Side-chain changes in a nanobody designed against a peptide synthase

The target is a peptide synthase from Pseudomonadota, possibly a single domain of it: MKDKIKKIYSEELNYPALSEQDDFYDVGGHSLIMTKIRKRFISELNLNVPIDSLFRYLTVESLYNHIK

The starting binder is a nanobody (VHH) of 124 residues: QVQLQQSGGGLVQAGGSLRLSCAASGRTFSRYDLGWFRQAPGKEREFVGGIILRDDYTTYADSVRGRFTISRDDAKATVYLQMNSLKPEDTAVYYCATRLPGKTMDTPEGYGIWGQGTQVTVSS

Here is the predicted structure of the unmutated complex.
């Protein structure tokens, strides 16, 4: 699941070299991208993560550790 | 380097309100994320709320949600914590701090620069 989450982040950020420790805002993130990521979590992964969690856990690693 | 100067604390009766200020010095105020934490005597610092200044996104601990509001004044490079419906259990030293890149918003270890602290005392 972590790899699928990272793939969604890297695609929406247009940043193929994304690491799971990269800060979302440092690599060009903003709230519109976060909304798109959450939509794909629901549609592709069946993950209904609250949007607040995505804003609190700003790396793939930290978000995964929160929801696993 | 940013420095944080806090103000606005004091003594208030239960049910009252206070507004805390956290003024930042620095060129790129709006590029920071700020968190508010509080520490009661003999307890660990706990997350109160935070703001992602770049997106104007605010989040709050459940214990204060609906009572506390974070806002900003970019002209003064200042973040505010408006505290309403205060309870005796809100009594603590309140700190503002800047989030380190790649760290979570709700843990003190994720923050690098801290304000000096402001005492808030809520009497019953």
């Amino acid at each position: 699941m972590k790899d699928k989450i990272k793939k969604i982040y890297s695609e929406e950020l247009n940043y193929p070299a994304l690491s799971e420790q990269d800060d979302f805002y440092d690599v060009g993130g903003h709230s519109l991208i976060m909304t798109k990521i959450r939509k794909r979590f629901i549609s592709e992964l069946n993950l209904n993560v609250p949007i607040d969690s995505l804003f609190r856990y700003l790396t793939v690693e930290s978000l995964y550790n929160h929801i696993k | 380097q940013v420095q944080l100067q806090q103000s606005g604390g004091g003594l208030v009766q239960a049910g009252g309100s206070l507004r805390l200020s956290c003024a930042a010095s620095g060129r790129t105020f709006s590029r920071y994320d700020l968190g508010w934490f509080r520490q009661a005597p003999g307890k660990e610092r706990e997350f109160v709320g935070g703001i992602i200044l770049r997106d104007d996104y605010t989040t709050y601990a459940d214990s204060v949600r609906g009572r506390f509001t974070i806002s900003r004044d970019d002209a003064k490079a200042t973040v505010y914590l408006q505290m309403n419906s205060l309870k005796p259990e809100d009594t603590a030293v309140y700190y503002c701090a800047t989030r380190l890149p790649g760290k979570t918003m709700d843990t003190p270890e994720g923050y690098g620069i801290w304000g000096q602290g402001t005492q808030v005392t809520v009497s019953s």

Both chains are numbered sequentially, without an antibody numbering scheme. The site on the target combines helical residues, including Tyr25, Ser31, Asp52, Phe55 and Arg56, with loop residues, including Asp23, His30, Tyr57 and Leu58. Every structure and every verdict on binding comes from computation, not measurement.

In the starting design, the nanobody's CDR2 loop lies against the target surface formed by Tyr25, His30, Ser31, Asp52 and Phe55, while CDR3 reaches target Asp23 and Tyr57. Both loops and the neighbouring framework meet target Arg56. Each mutant is built on the current lead, initially the starting design, and compared with it.

The first mutant has isoleucine in place of Asp55 and alanine in place of Thr58, both in CDR2, and its predicted affinity falls sharply. Binder Asp55 hydrogen-bonds to target Tyr25 and to the side chain and backbone of Ser31, and rests against His30, whereas Thr58 has no consistent contact. The mutant yields no reliable complex. Isoleucine cannot supply those hydrogen bonds, a plausible cause, although the two changes are not separated.

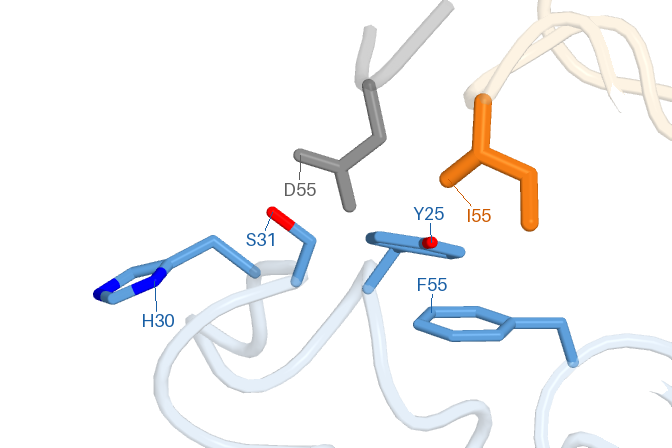
Isoleucine in place of binder Asp55 near target Tyr25, His30, Ser31 and Phe55, with the old side chain gray, the new one orange and target residues blue. Dashes in these pictures mark polar contacts in a single prediction; some don't hold up in repeat predictions, and the text doesn't count them.

With methionine in place of Arg54 in CDR2, the nanobody is expected to be a much weaker binder. The arginine lies against target Tyr25, and without it the binding mode becomes uncertain. Methionine is also long and flexible, so this contact alone does not explain so large a drop.

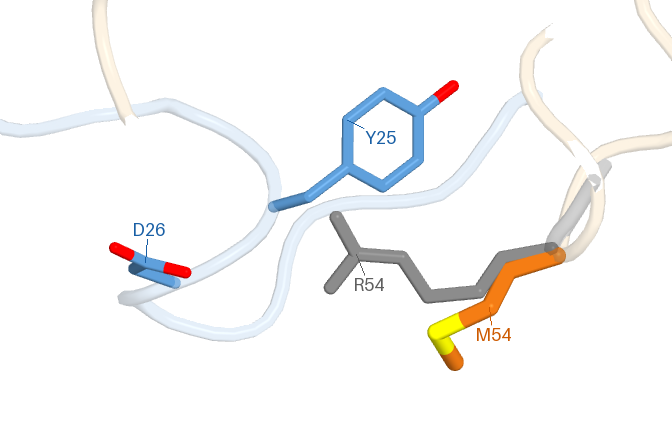
Methionine in place of binder Arg54, overlaid on the earlier pose beside target Tyr25 and Asp26.

Serine in place of Asp33 in CDR1 raises predicted affinity. The aspartate only grazes target Leu58, and the serine makes no lasting contact, so no new interaction accounts for the gain. Removing a charge near a hydrophobic side chain may help. This mutant becomes the current lead.

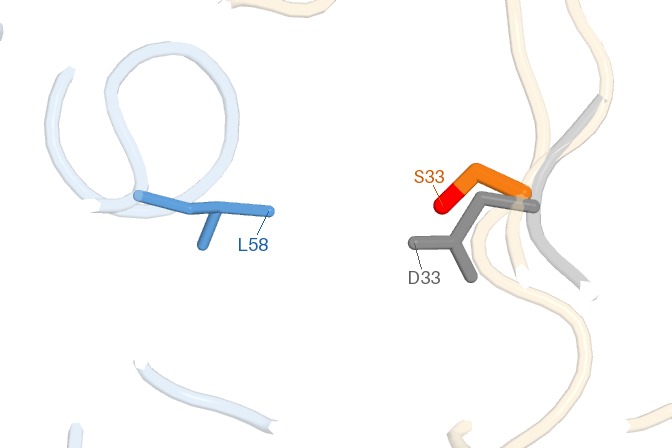
Serine in place of binder Asp33, with target Leu58.

A mutant with lysine in place of Arg54 and asparagine in place of Asp55 scores far below the current lead in silico. In the lead, Arg54 both leans on target Tyr25 and hydrogen-bonds to its backbone, while Asp55 engages Tyr25, His30 and Ser31. Both changes are conservative, yet the mutant cannot be placed on the target with confidence. The pair does not reveal which change is responsible.

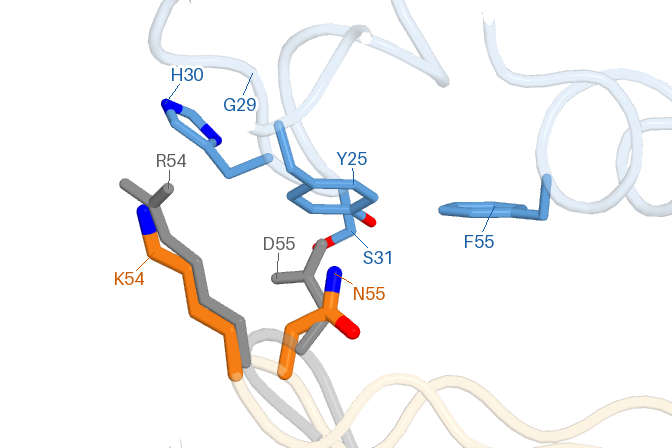
Lysine in place of binder Arg54 and asparagine in place of Asp55, overlaid on the earlier pose near target Tyr25, His30 and Ser31.

Methionine in place of Arg54, now alongside Ser33, leaves predicted affinity about the same. The methionine gives up the hydrogen bond to the backbone of target Tyr25 but still packs against that residue, which appears sufficient here. The contrast with the same change in the starting design suggests that its effect depends on the surrounding sequence. The lead keeps Arg54.

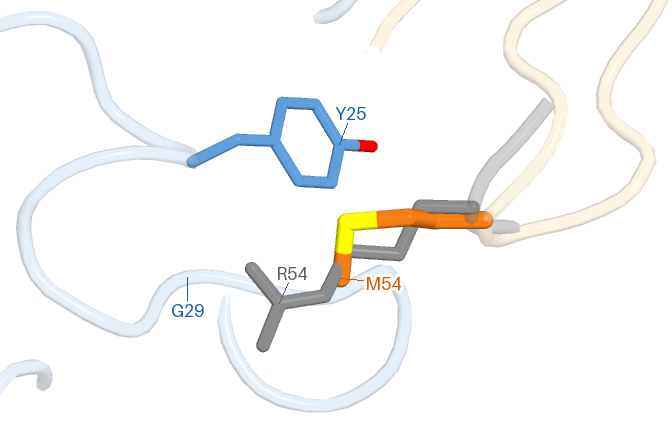
Methionine in place of binder Arg54, with target Tyr25 and Gly29.

Combining valine in place of Asp55 with proline in place of Thr104, in CDR3, gives a mutant that underperforms badly in silico. No dependable complex emerges. Valine cannot reproduce the hydrogen bonds to target Tyr25 and Ser31, and proline could distort the loop where Thr104 rests on target Tyr57. Either change may contribute.

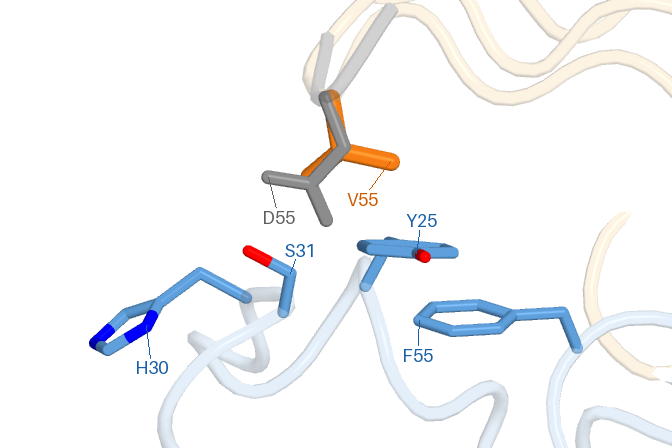
Valine in place of binder Asp55, with target Tyr25, His30, Ser31 and Phe55.

Glutamine in place of Arg99 in CDR3 causes a steep fall in predicted affinity. The arginine forms a salt bridge with target Asp23, and the mutant has no well-defined position on the target. Glutamine is shorter and neutral, which suggests that this loop depends on a positive charge able to reach the aspartate.

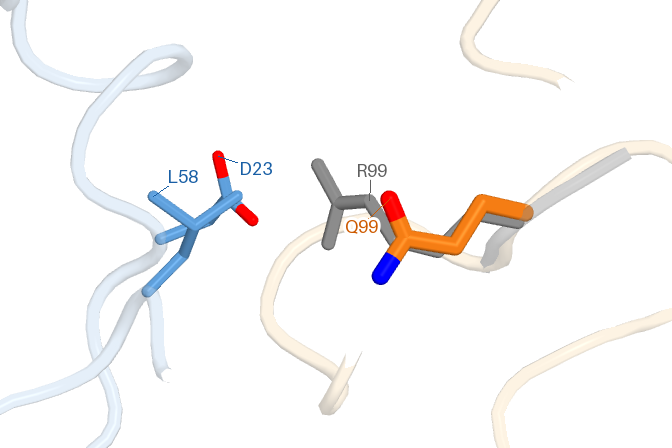
Glutamine in place of binder Arg99, overlaid on the earlier pose near target Asp23 and Leu58.

With asparagine in place of Tyr32 in CDR1, the mutant scores level with the current lead in silico. The tyrosine has no persistent contact, and the asparagine merely brushes target Asp26. The position seems peripheral to the interface, and the change is not kept.

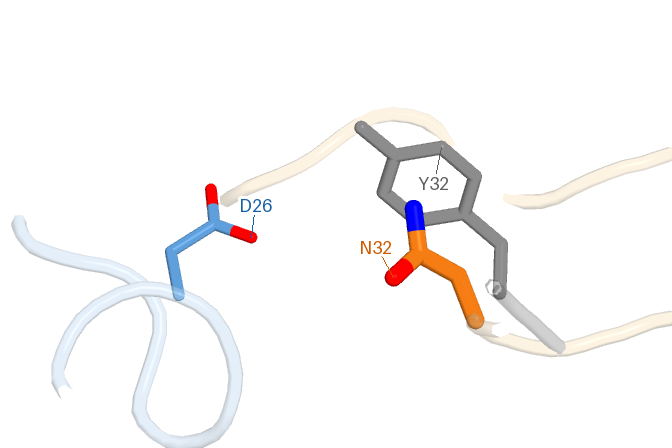
Asparagine in place of binder Tyr32, with target Asp26.

Valine in place of Asp106 in CDR3 makes little difference to predicted affinity. The aspartate forms a salt bridge with target Arg56 and a hydrogen bond with target Tyr57. Valine loses both and packs against Arg56 instead. Nonpolar contact with the long arginine side chain may offset the lost polar interactions. The lead is unchanged.

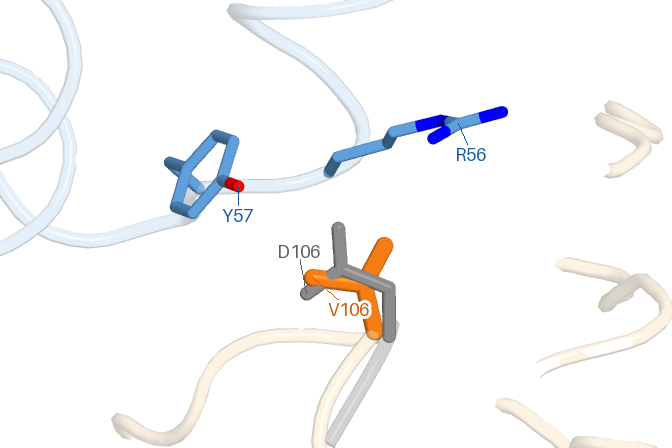
Valine in place of binder Asp106, with target Arg56 and Tyr57.

The mutant with phenylalanine in place of Met105, also in CDR3, is expected to be a far weaker binder. Met105 lies against target Arg56, and their backbones share a hydrogen bond. The mutant has no credible docked arrangement. A rigid ring may not fit where the flexible methionine does, and could displace that backbone pairing.

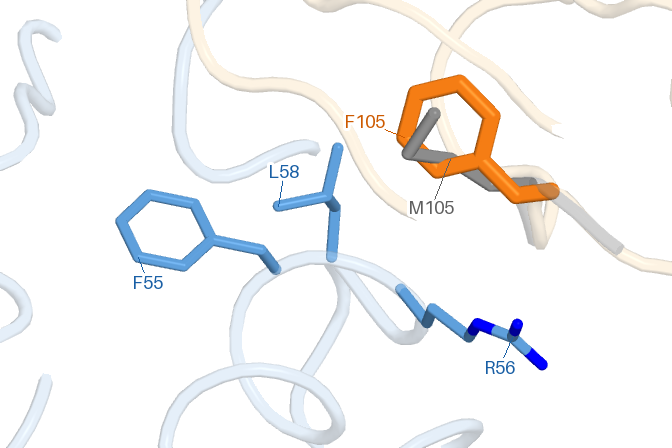
Phenylalanine in place of binder Met105, with target Phe55, Arg56 and Leu58.

Valine in place of Ile52 together with methionine in place of Tyr57, both in the binder's CDR2, lowers predicted affinity greatly. Ile52 packs against target Tyr25 and Phe55, while binder Tyr57 lies on target Phe55 and Asp52 and hydrogen-bonds to the latter. The mutant's placement is unresolved. Valine offers less hydrophobic surface and methionine lacks both ring and hydroxyl, so either could weaken this patch.

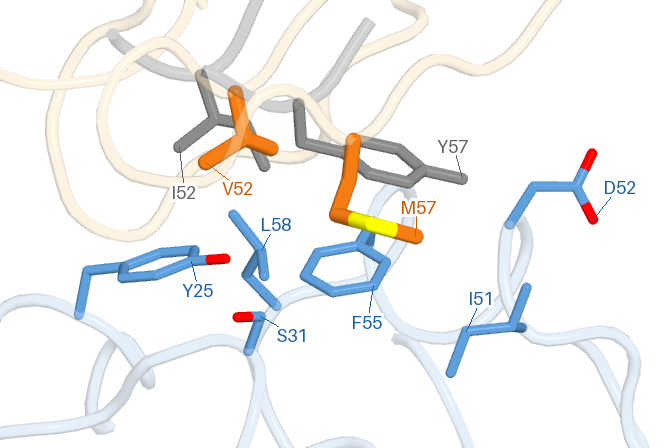
Valine in place of binder Ile52 and methionine in place of binder Tyr57, near target Tyr25, Asp52 and Phe55.

A CDR3 mutant with arginine in place of Pro101 and histidine in place of Thr104 underperforms the current lead in silico. The proline only skims target Asp23 and Asp26, whereas the arginine packs against Asp26 and forms a salt bridge with it. The histidine keeps the threonine's contact with target Tyr57 and adds Ser62. These gains do not explain the decline, which might reflect a loop that is less well ordered without its proline.

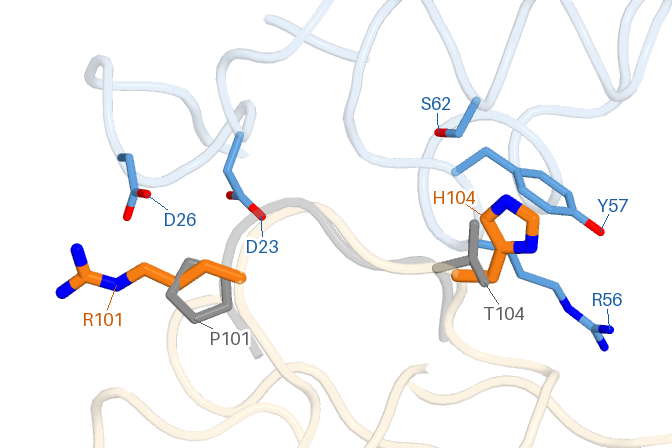
Arginine in place of binder Pro101 and histidine in place of Thr104, near target Asp23, Asp26, Tyr57 and Ser62.

When leucine stands in place of Asp55, predicted affinity falls a long way. The model no longer settles on a complex. Leucine resembles aspartate in shape, but its side chain cannot hydrogen-bond to target Tyr25 or Ser31. As a lone change, it shows that position 55 can account for a loss as severe as those of the earlier pairs.

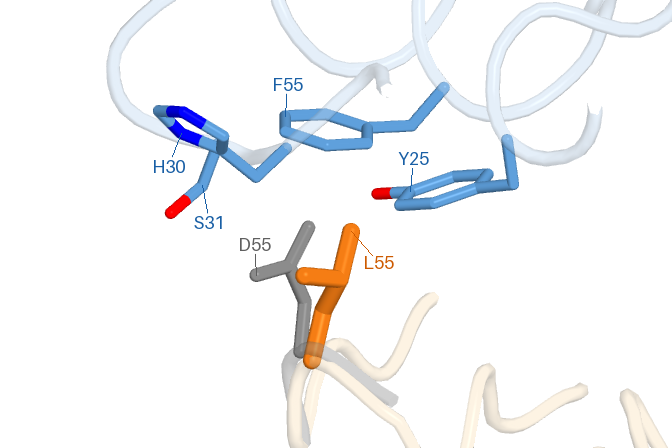
Leucine in place of binder Asp55, overlaid on the earlier pose near target Tyr25, His30, Ser31 and Phe55.

Tryptophan in place of Ile52 scores far below the current lead in silico. The isoleucine fits against the rings of target Tyr25 and Phe55, and the mutant lacks a trustworthy binding mode. The much larger indole probably crowds this hydrophobic spot.

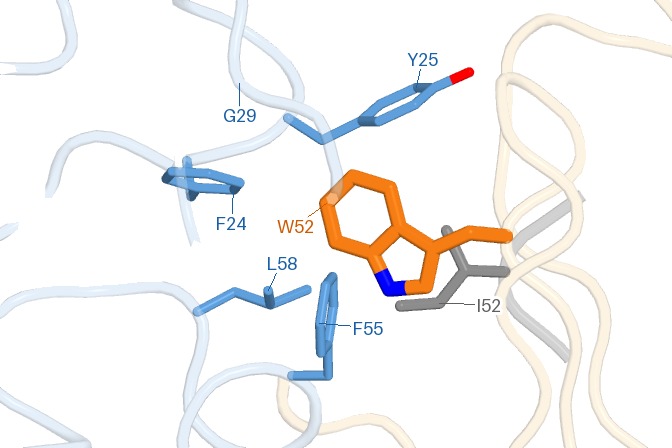
Tryptophan in place of binder Ile52, near target Phe24, Tyr25, Phe55 and Leu58.

With histidine in place of Arg54, the nanobody is expected to be a weaker binder. Histidine stays against target Tyr25 but loses the hydrogen bond to its backbone. Methionine loses the same bond at no evident cost in this background, so the likelier explanation is that a short, rigid ring packs less well than a long, flexible chain.

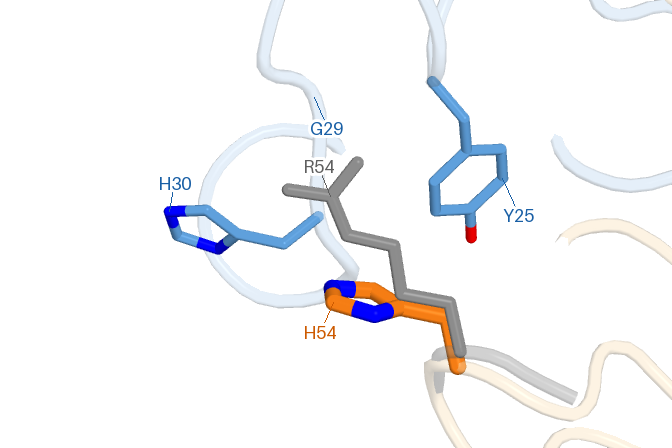
Histidine in place of binder Arg54, with target Tyr25, Gly29 and His30.

Phenylalanine in place of Thr59 in CDR2 sends predicted affinity steeply down. The threonine hydrogen-bonds to target Asp52 and Arg56, and no convincing complex forms in the model without it. A bulky ring with no hydroxyl seems poorly suited to a position between these charged residues.

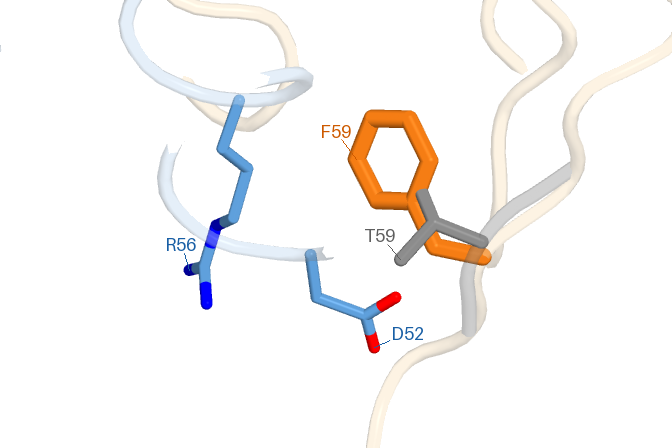
Phenylalanine in place of binder Thr59, with target Asp52 and Arg56.

The mutant with glycine in place of Lys103 in CDR3 outperforms the current lead in silico. The lysine has only marginal contact with target Asp23, and the glycine only marginal contact with Arg56. Elsewhere, however, binder Arg99 now packs against target Leu58, so the added backbone freedom may let the loop settle more closely. This mutant, carrying Ser33 and Gly103, becomes the current lead.

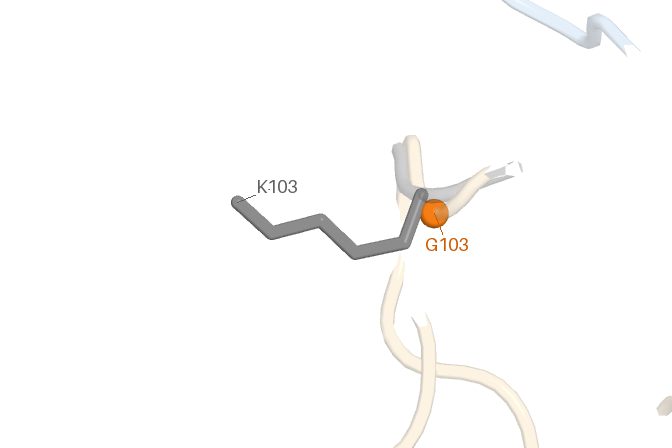
Glycine in place of binder Lys103, with no target residue near enough to be drawn.

Asparagine in place of Asp55, this time alone, is expected to give a much weaker binder. The mutant's position on the target is again indeterminate. Asparagine is similar in size and can form hydrogen bonds, but it is neutral and exchanges an acceptor oxygen for a donor group. Target Tyr25 and Ser31 therefore appear to favor the carboxylate itself.

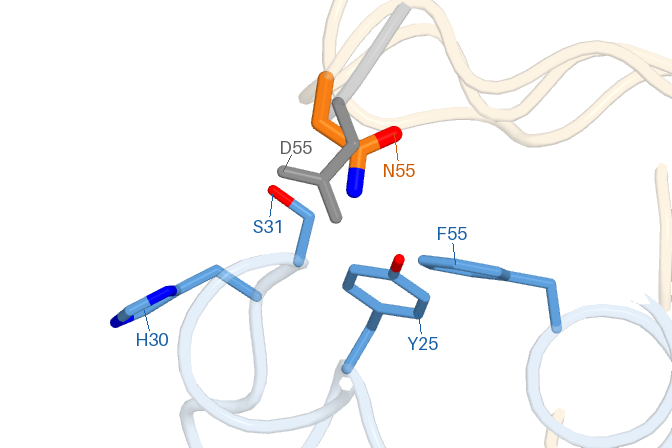
Asparagine in place of binder Asp55, overlaid on the earlier pose near target Tyr25, His30, Ser31 and Phe55.

With methionine in place of Arg54 and valine in place of Asp106, predicted affinity rises. Met54 packs against target Tyr25 without the backbone hydrogen bond. Val106 trades the salt bridge to target Arg56 and the hydrogen bond to target Tyr57 for packing against both, while binder Thr59 loses some packing against Arg56. Each change was neutral alone in the Ser33 lead, and neither is tested alone with Gly103, so the gain cannot be assigned to one of them. Both are carried forward.

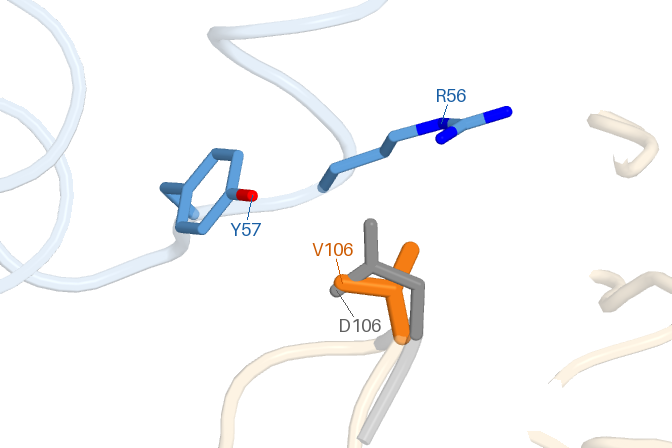
Valine in place of binder Asp106, with target Arg56 and Tyr57.

This mutant is the best design overall. It carries serine in place of Asp33, methionine in place of Arg54, glycine in place of Lys103 and valine in place of Asp106. Its interface is predicted with confidence, and it is expected to be a far stronger binder than the starting design.

Its sequence is: QVQLQQSGGGLVQAGGSLRLSCAASGRTFSRYSLGWFRQAPGKEREFVGGIILMDDYTTYADSVRGRFTISRDDAKATVYLQMNSLKPEDTAVYYCATRLPGGTMVTPEGYGIWGQGTQVTVSS

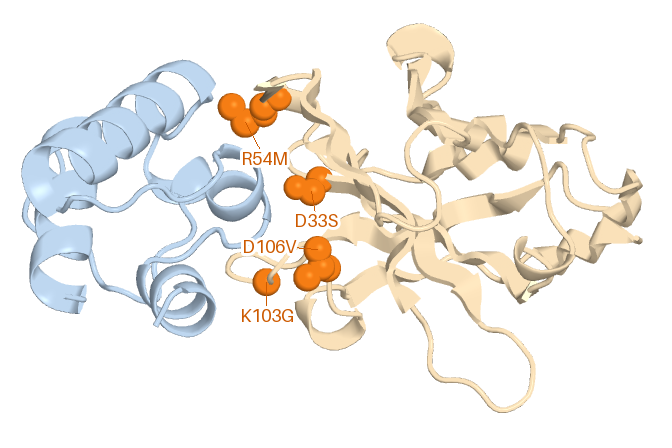
The whole final complex, with the target pale blue, the binder pale orange and the side chains that differ from the start as orange spheres.

Against this target, the predictions favor a precisely fitted core. Binder position 55 calls for aspartate to hydrogen-bond to target Tyr25 and Ser31, position 59 for a small hydroxyl-bearing side chain at target Asp52 and Arg56, and position 99 for a long positive side chain opposite target Asp23. Isoleucine at 52 suits the target's Tyr25 and Phe55, and flexible methionine at 105 suits its Arg56. Binder Tyr57, against target Asp52 and Phe55, is worth retaining, although it is changed only as part of a pair.

The predicted gains come from around that core: serine at 33, glycine at 103 and, in that background, methionine at 54 with valine at 106, packing against target Tyr25, Arg56 and Tyr57. The predictions disfavor removing the charge at binder positions 55 or 99, putting bulky aromatic rings at 52, 59 or 105, and placing histidine at 54. They also give no reason to count salt bridges as gains in themselves, since the mutant that adds one to target Asp26 falls behind and the best design gives up the one to target Arg56.